Scientist: The target is cofilin from Dikarya, with this sequence: MASGVTASEGCISVFNDLKLSRASKWILYKISNDNKEIIVQEKADPSSAKSNQEFFEEFTSKLPSDEPRYGVFDFEFEKEDGSGKRNRIVFVNWAPDSSKIKAKMVYSTSKDALRRGLVGVQIDVQATDHDEISYESVHEKCDKLR

The starting minibinder is: GLKEIKEILIGVSEFNVEFFPKYKDQALKIISLIRKAKSGELRKVGDKLFRLVRKIIANNNLSDDYRLAFSYYLRELKFKIDNQ

Modelled complex:
Amino acid sequence: MASGVTASEGCISVFNDLKLSRASKWILYKISNDNKEIIVQEKADPSSAKSNQEFFEEFTSKLPSDEPRYGVFDFEFEKEDGSGKRNRIVFVNWAPDSSKIKAKMVYSTSKDALRRGLVGVQIDVQATDHDEISYESVHEKCDKLR
Amino acid sequence: GLKEIKEILIGVSEFNVEFFPKYKDQALKIISLIRKAKSGELRKVGDKLFRLVRKIIANNNLSDDYRLAFSYYLRELKFKIDNQ
Repeated sequence: MASGVTASEGCISVFNDLKLSRASKWILYKISNDNKEIIVQEKADPSSAKSNQEFFEEFTSKLPSDEPRYGVFDFEFEKEDGSGKRNRIVFVNWAPDSSKIKAKMVYSTSKDALRRGLVGVQIDVQATDHDEISYESVHEKCDKLR
Repeated sequence: GLKEIKEILIGVSEFNVEFFPKYKDQALKIISLIRKAKSGELRKVGDKLFRLVRKIIANNNLSDDYRLAFSYYLRELKFKIDNQ
């Protein structure tokens, strides 16, 4: 077998804590500098002091303009039909156009090593710029689900 | 353009250097050729990369993510070379 990037144990456990206990509002993942593993770069604790949109804009502000990342966001919104609040677990595949091609290949070939372990993700978003990961764009995708 | 084509050639070749050590010397030689190549030489260098990637695919049990990434960037490379 060719060697490949693996997800560290923390990647899945932090996700499961978000999914089962809402222990984080979002998780930011990166591939280590030696290209050996996917690691948790940063996560945010939930807080009543920030709105869902404020957390989302904080999360997207951490996406580098020239390097890929993966992310998970617990997106909270009210359904447009008035049926109440919902949460959707969103997986983000961030691959900006100004990234080095080797880096984009490393992230695209490694995604499944992480994503396969994230059981319960409801929406996958691929984005190459901030317009593709705007609050409005993601809100719309979340609202279209049942 | 010449710059965009070289970026793809270098990026794929550097990926091969790191993730397929059996082919490291061949990938490094391709990088050397890319750096020296002029516009009229890009198809020849591209063909060397295509041949190397075919060997990698044939001799390794690659996941779908690898196959899709190679397919995507080699198709972009071929398109840009053909429309140069």

Colleague: All structures here are modeled, so every effect on binding is a prediction, not a measurement.

Scientist: What does D65→S do, in helix 4 of the binder?

Colleague: It outperforms the starting design in silico and becomes the parent sequence. The aspartate rests against target T109 and hydrogen-bonds to the backbone of target D112, but also sits near that residue's negative charge. Serine only grazes target S108 and T109, so relief from repulsion may outweigh the lost contacts.

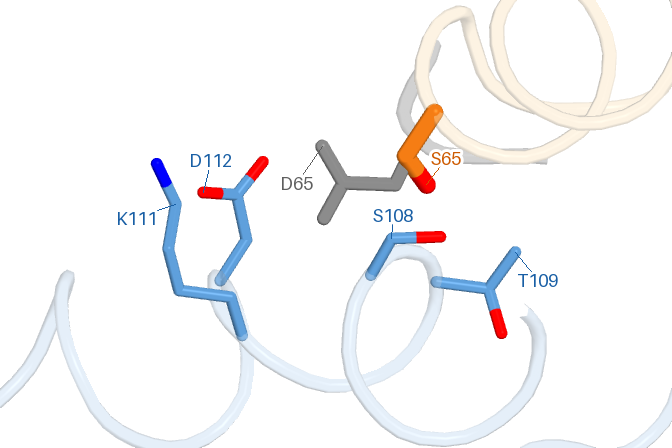
Binder D65→S near target S108, T109, K111 and D112, with the old side chain gray, the new one orange and target residues blue. These views use one predicted model apiece and draw its polar contacts as dashes; the text follows the consensus of the predictions, so the two can differ.

Scientist: And S65→H at the same position?

Colleague: That mutant underperforms the parent sequence by a wide margin in silico. Histidine adds only a glancing contact with target D112, while binder F15 loses its packing on target T109. The larger ring may disturb the neighboring fit, and serine stays.

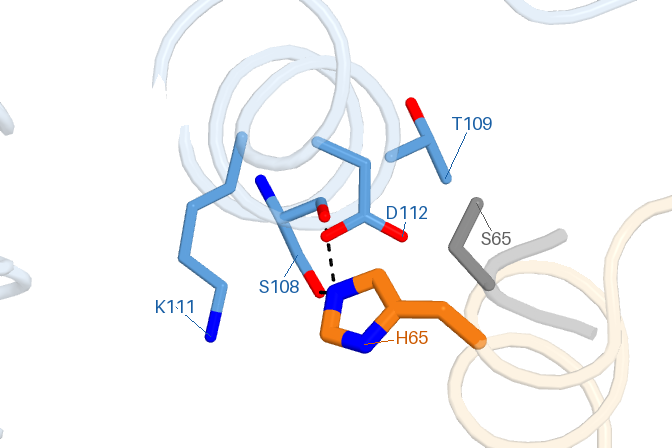
Binder S65→H beside target S108, T109, K111 and D112.

Scientist: What about I8→R and F19→Y in helix 1, with N61→R in a loop and S65→A?

Colleague: Together they greatly underperform in silico. In the parent sequence, binder I8 lies against target I101, and binder F19 against target V5, N35 and V106. Adding a charge and a hydroxyl could spoil these largely nonpolar contacts, but the mutant has no reliable placement on cofilin, and no single substitution can be blamed.

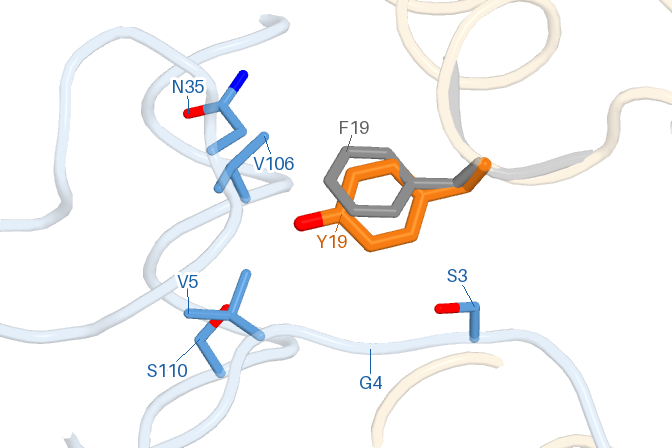
Binder F19→Y, overlaid on the parent pose, near target S3, V5, N35 and V106.

Scientist: How does the binder fare with E7→L in helix 1, N61→D, and A69→L and F70→I in helix 4?

Colleague: It underperforms heavily in silico. Leucine at 69 packs against target M105 and S108, which alanine only brushes, but isoleucine at 70 gives up most of the phenylalanine's contact with M105. Little changes at binder positions 7 and 61. Losing the ring is a plausible cost, though this mutant does not isolate it.

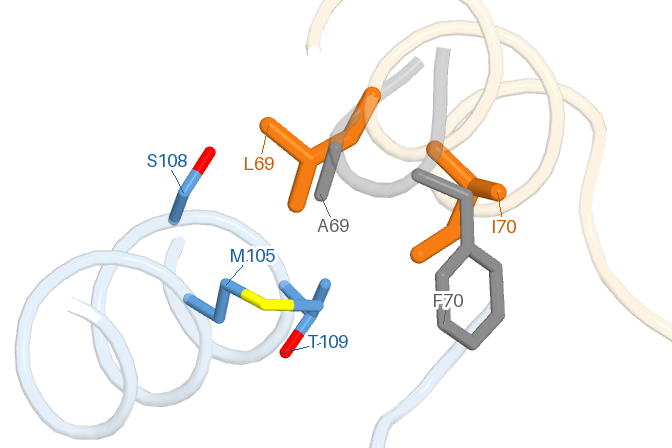
Binder A69→L and F70→I beside target M105, S108 and T109.

Scientist: Suppose the only substitution is E7→W.

Colleague: The mutant strongly underperforms in silico. Binder E7 just skims target I101, and with tryptophan the complex is too uncertain to read. So faint an original contact does not explain a loss this large.

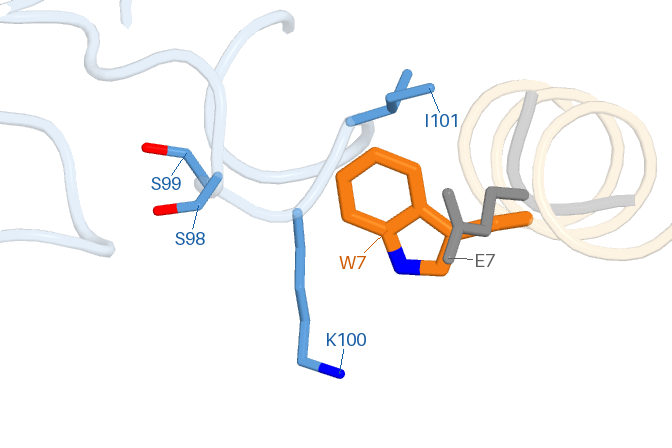
Binder E7→W, overlaid on the parent pose, near target S98, S99, K100 and I101.

Scientist: What happens with E18→Y and F19→W in helix 1, plus S65→Y and A69→Y in helix 4?

Colleague: In silico, this set underperforms the parent sequence severely. It removes binder E18's salt bridge to target K102 and hydrogen bond to target N35. Every new side chain is also larger than the old one, so crowding is possible, but there is no dependable model of the complex to confirm it.

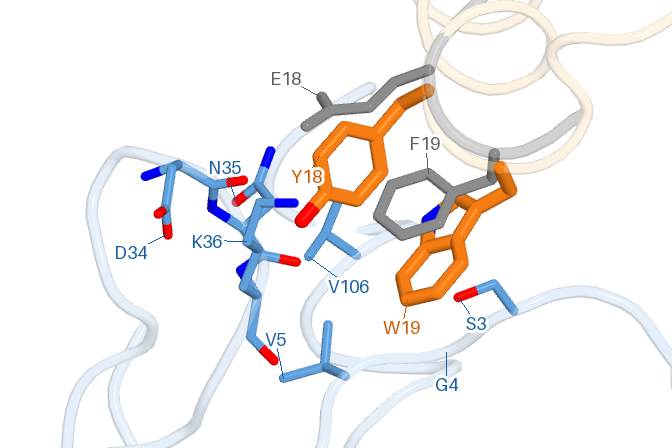
Binder E18→Y and F19→W, overlaid on the parent pose, near target V5, D34, N35 and V106.

Scientist: And Y73→V alone, in helix 4?

Colleague: Valine underperforms by a long way in silico. The tyrosine lies across target I101 and M105, while the shorter valine hardly reaches either. Binder F19 gains a contact with target S3, which does not compensate. The inference is that position 73 needs reach and surface area as well as nonpolar character.

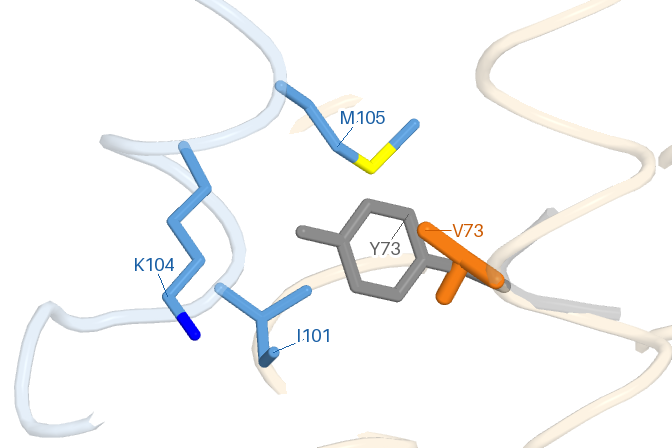
Binder Y73→V facing target I101, K104 and M105.

Scientist: What does E18→I do by itself?

Colleague: It sharply underperforms in silico, leaving the binder's placement unresolved. Glutamate packs against target N35 and K102, hydrogen-bonding to the first and pairing with the positive charge of the second. Isoleucine can make neither polar interaction, which suggests that they help anchor helix 1.

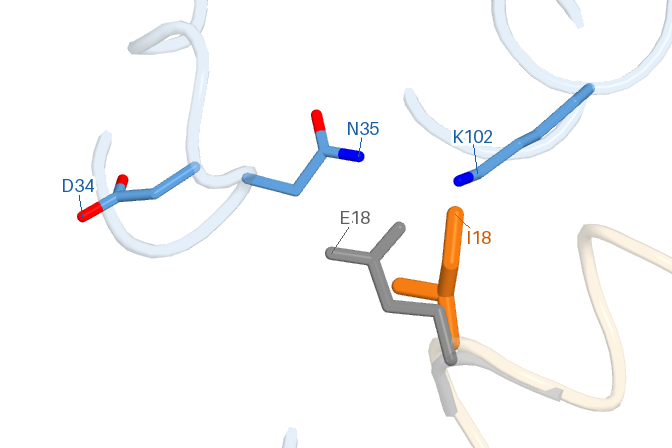
Binder E18→I, overlaid on the parent pose, near target D34, N35 and K102.

Scientist: Take V12→G and F15→L in helix 1, with the loop substitutions F20→Y and N61→Y.

Colleague: That combination greatly underperforms in silico and yields no trustworthy complex. In the parent sequence, binder V12 and F15 both press on target M105, and binder F20 meets target A2. Glycine and leucine offer less nonpolar surface, and glycine can loosen a helix, but these possible costs cannot be separated.

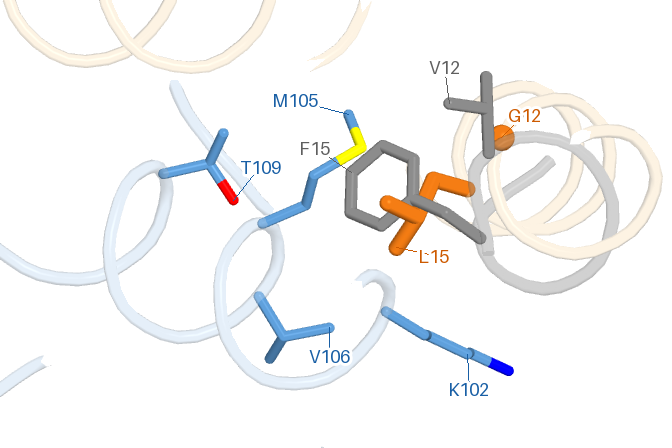
Binder V12→G and F15→L with target K102, M105, V106 and T109.

Scientist: How about F15→I on its own?

Colleague: The mutant underperforms by a large margin in silico. Binder F15 spans M105, V106 and T109 on a target helix. Isoleucine is also hydrophobic, but its compact, branched shape probably cannot cover that patch as a flat ring does. Its own contacts cannot be assigned with confidence.

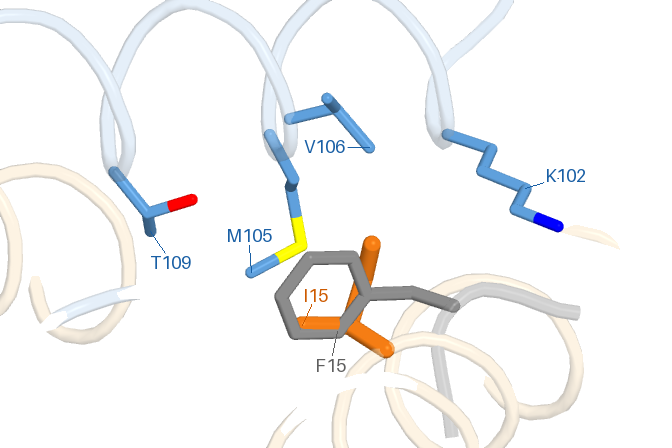
Binder F15→I with target K102, M105, V106 and T109.

Scientist: What comes of E14→N in helix 1, with S65→T, A69→L and F70→L?

Colleague: They underperform steeply in silico, with no clear docking arrangement. The parent sequence has binder E14 against target K102 and binder F70 against target M105. This mutant removes the charge of one and the ring of the other while enlarging positions 65 and 69, and any of that could contribute.

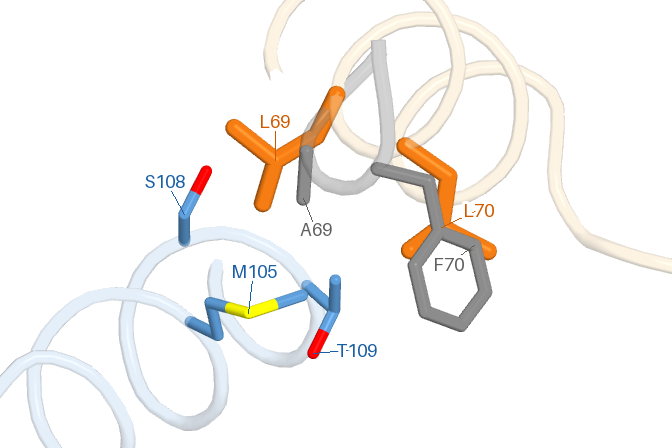
Binder A69→L and F70→L with target M105, S108 and T109.

Scientist: And I8→K, F15→Y, F20→W and A69→F together?

Colleague: In silico they underperform drastically. Lysine puts a charge where binder I8 meets target I101, and tyrosine adds a hydroxyl to the ring covering target M105 and V106. The other two add bulk. Polarity or crowding could be responsible, but the modeled complex is too doubtful to tell.

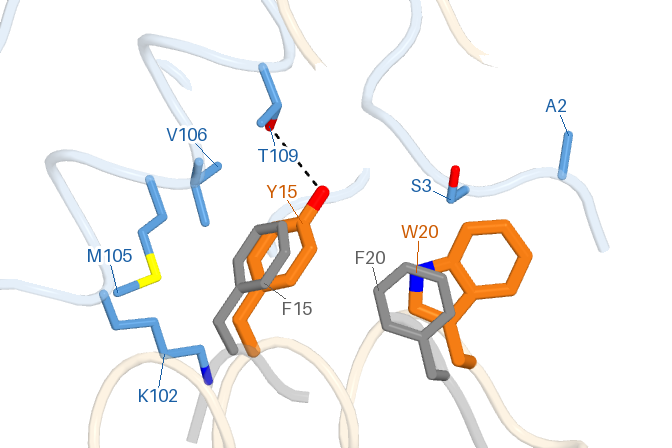
Binder F15→Y and F20→W near target A2, S3, M105, V106 and T109.

Scientist: What about R54→E, in helix 3?

Colleague: It roughly matches the parent sequence in silico and is not carried forward. Neither side chain keeps a contact with cofilin, which probably explains why reversing the charge matters so little.

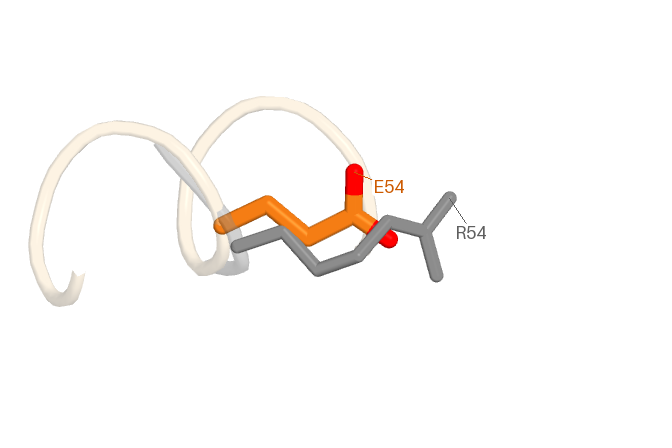
Binder R54→E, with no target residue close enough to be drawn.

Scientist: Consider G1→S at the N-terminus, N16→I in helix 1, N59→E in helix 3 and A69→S.

Colleague: This mutant outperforms in silico, and all four substitutions enter the parent sequence. Where alanine lightly touches target M105, S108 and T109, serine at 69 forms a hydrogen bond to S108. Adding a hydroxyl with little extra bulk is a plausible source of the gain. The other three positions make no lasting target contact, but they could act through the binder's fold, so S69 cannot take sole credit.

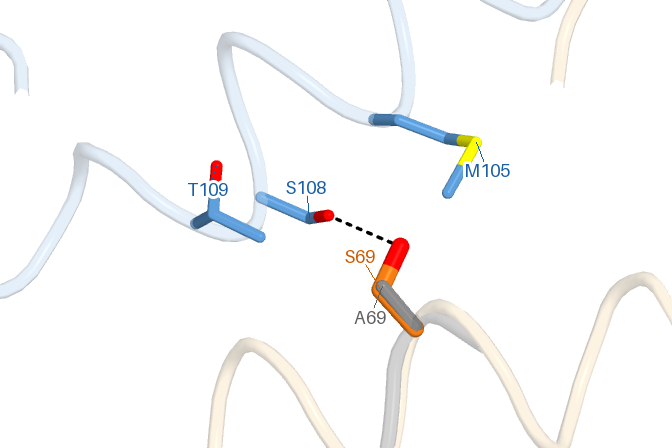
Binder A69→S beside target M105, S108 and T109.

Scientist: From that parent sequence, what do K29→E in helix 2, N61→D, S65→D and Y73→F give?

Colleague: The result is about level in silico, so none is kept. Phenylalanine at 73 preserves the packing on target I101 and M105 and adds target K104, suggesting that the ring matters more than the hydroxyl. Binder positions 29 and 61 stay out of the interface. Aspartate at 65 regains both its backbone hydrogen bond to target D112 and its closeness to that charge, so any penalty there is either modest in this setting or offset by the other substitutions.

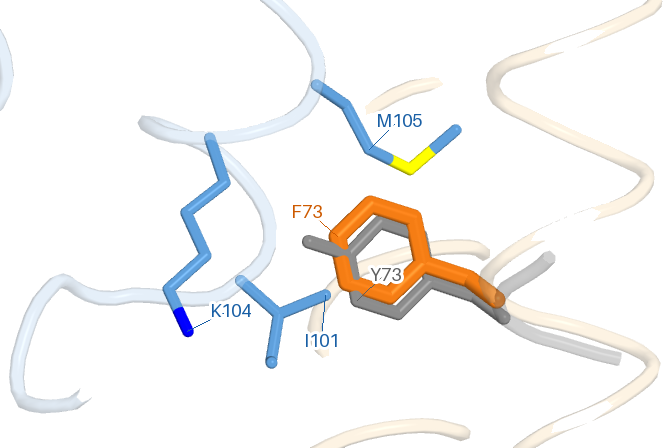
Binder Y73→F facing target I101, K104 and M105.

Scientist: How do F19→A, S69→L and Y73→R fare, with S63→Y in a loop?

Colleague: They underperform heavily in silico, and the binder cannot be placed reliably. Alanine removes the ring that meets target V5 and V106, leucine cannot hydrogen-bond to target S108 through its side chain, and arginine brings charge to a position facing target I101 and M105. With so much altered, the main cause remains open.

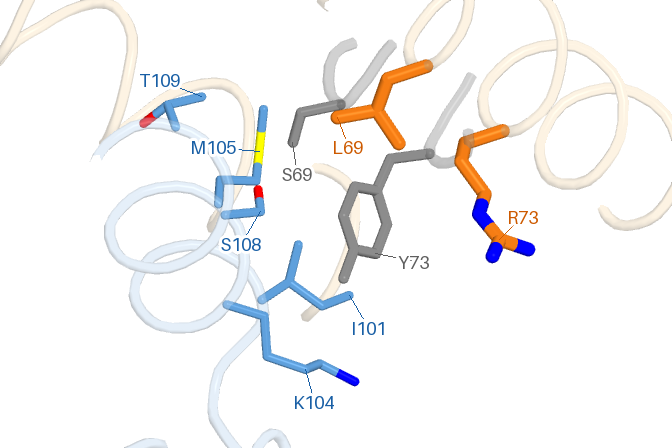
Binder S69→L and Y73→R, overlaid on the parent pose, near target I101, K104, M105 and S108.

Scientist: What does F70→Y do alone?

Colleague: It underperforms the parent sequence by a wide margin in silico. The ring still sits on target M105, but binder F19 loses target V5, while binder Y66 and Y73 pick up target S3 and K104, respectively. The hydroxyl may force a shift across the interface, although these contacts only partly explain so large a drop.

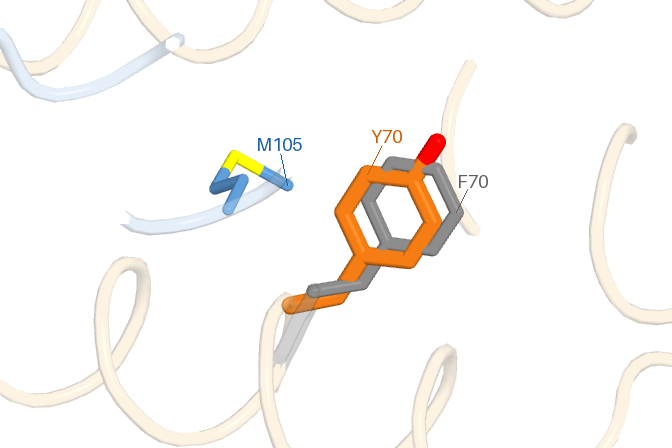
Binder F70→Y beside target M105.

Scientist: And S69→K?

Colleague: Lysine underperforms in silico, though less severely. It trades the hydrogen bond to target S108 for packing against target M105 and S108. Elsewhere, binder N61 and S63 gain hydrogen bonds to the backbone of target M1, and binder Y66 meets target S3. Those additions do not make up the difference, which suggests that a small hydrogen-bonding side chain suits position 69 better.

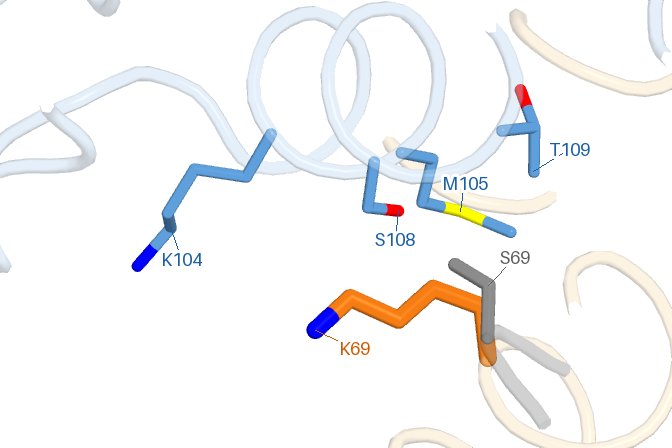
Binder S69→K near target K104, M105, S108 and T109.

Scientist: Which design is best overall?

Colleague: The one carrying G1→S, N16→I, N59→E, D65→S and A69→S. It far outperforms the starting design in silico, and its interface is predicted with confidence. Its sequence is: SLKEIKEILIGVSEFIVEFFPKYKDQALKIISLIRKAKSGELRKVGDKLFRLVRKIIAENNLSDSYRLSFSYYLRELKFKIDNQ

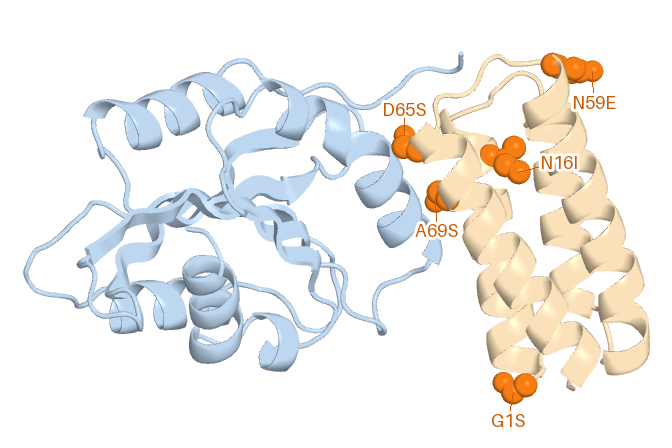
The final complex, with cofilin pale blue, the binder pale orange and side chains that differ from the start as orange spheres.

Scientist: So what does this target want from a binder?

Colleague: The predictions favor a nonpolar face, built from binder helices 1 and 4, covering target I101, M105 and V106. Binder I8 and V12 supply aliphatic contacts, and F15, F19, F70 and Y73 supply rings. Single substitutions support phenylalanine at 15 and 70 and a ring at 73, where phenylalanine also appears tolerated. The case for 8, 12 and 19 rests on contacts and combined mutants. Binder F20 and Y66 extend the interface to cofilin's N-terminus.

Around that face, the predictions favor glutamate at binder 18 to engage target K102 and N35, serine at 69 to hydrogen-bond with target S108, and serine at 65, though aspartate there is tolerated in one combination. They argue against replacing the central rings with smaller aliphatic groups, adding a hydroxyl at 70, making 18 nonpolar, placing tryptophan at 7, or putting bulky side chains at 65 and 69.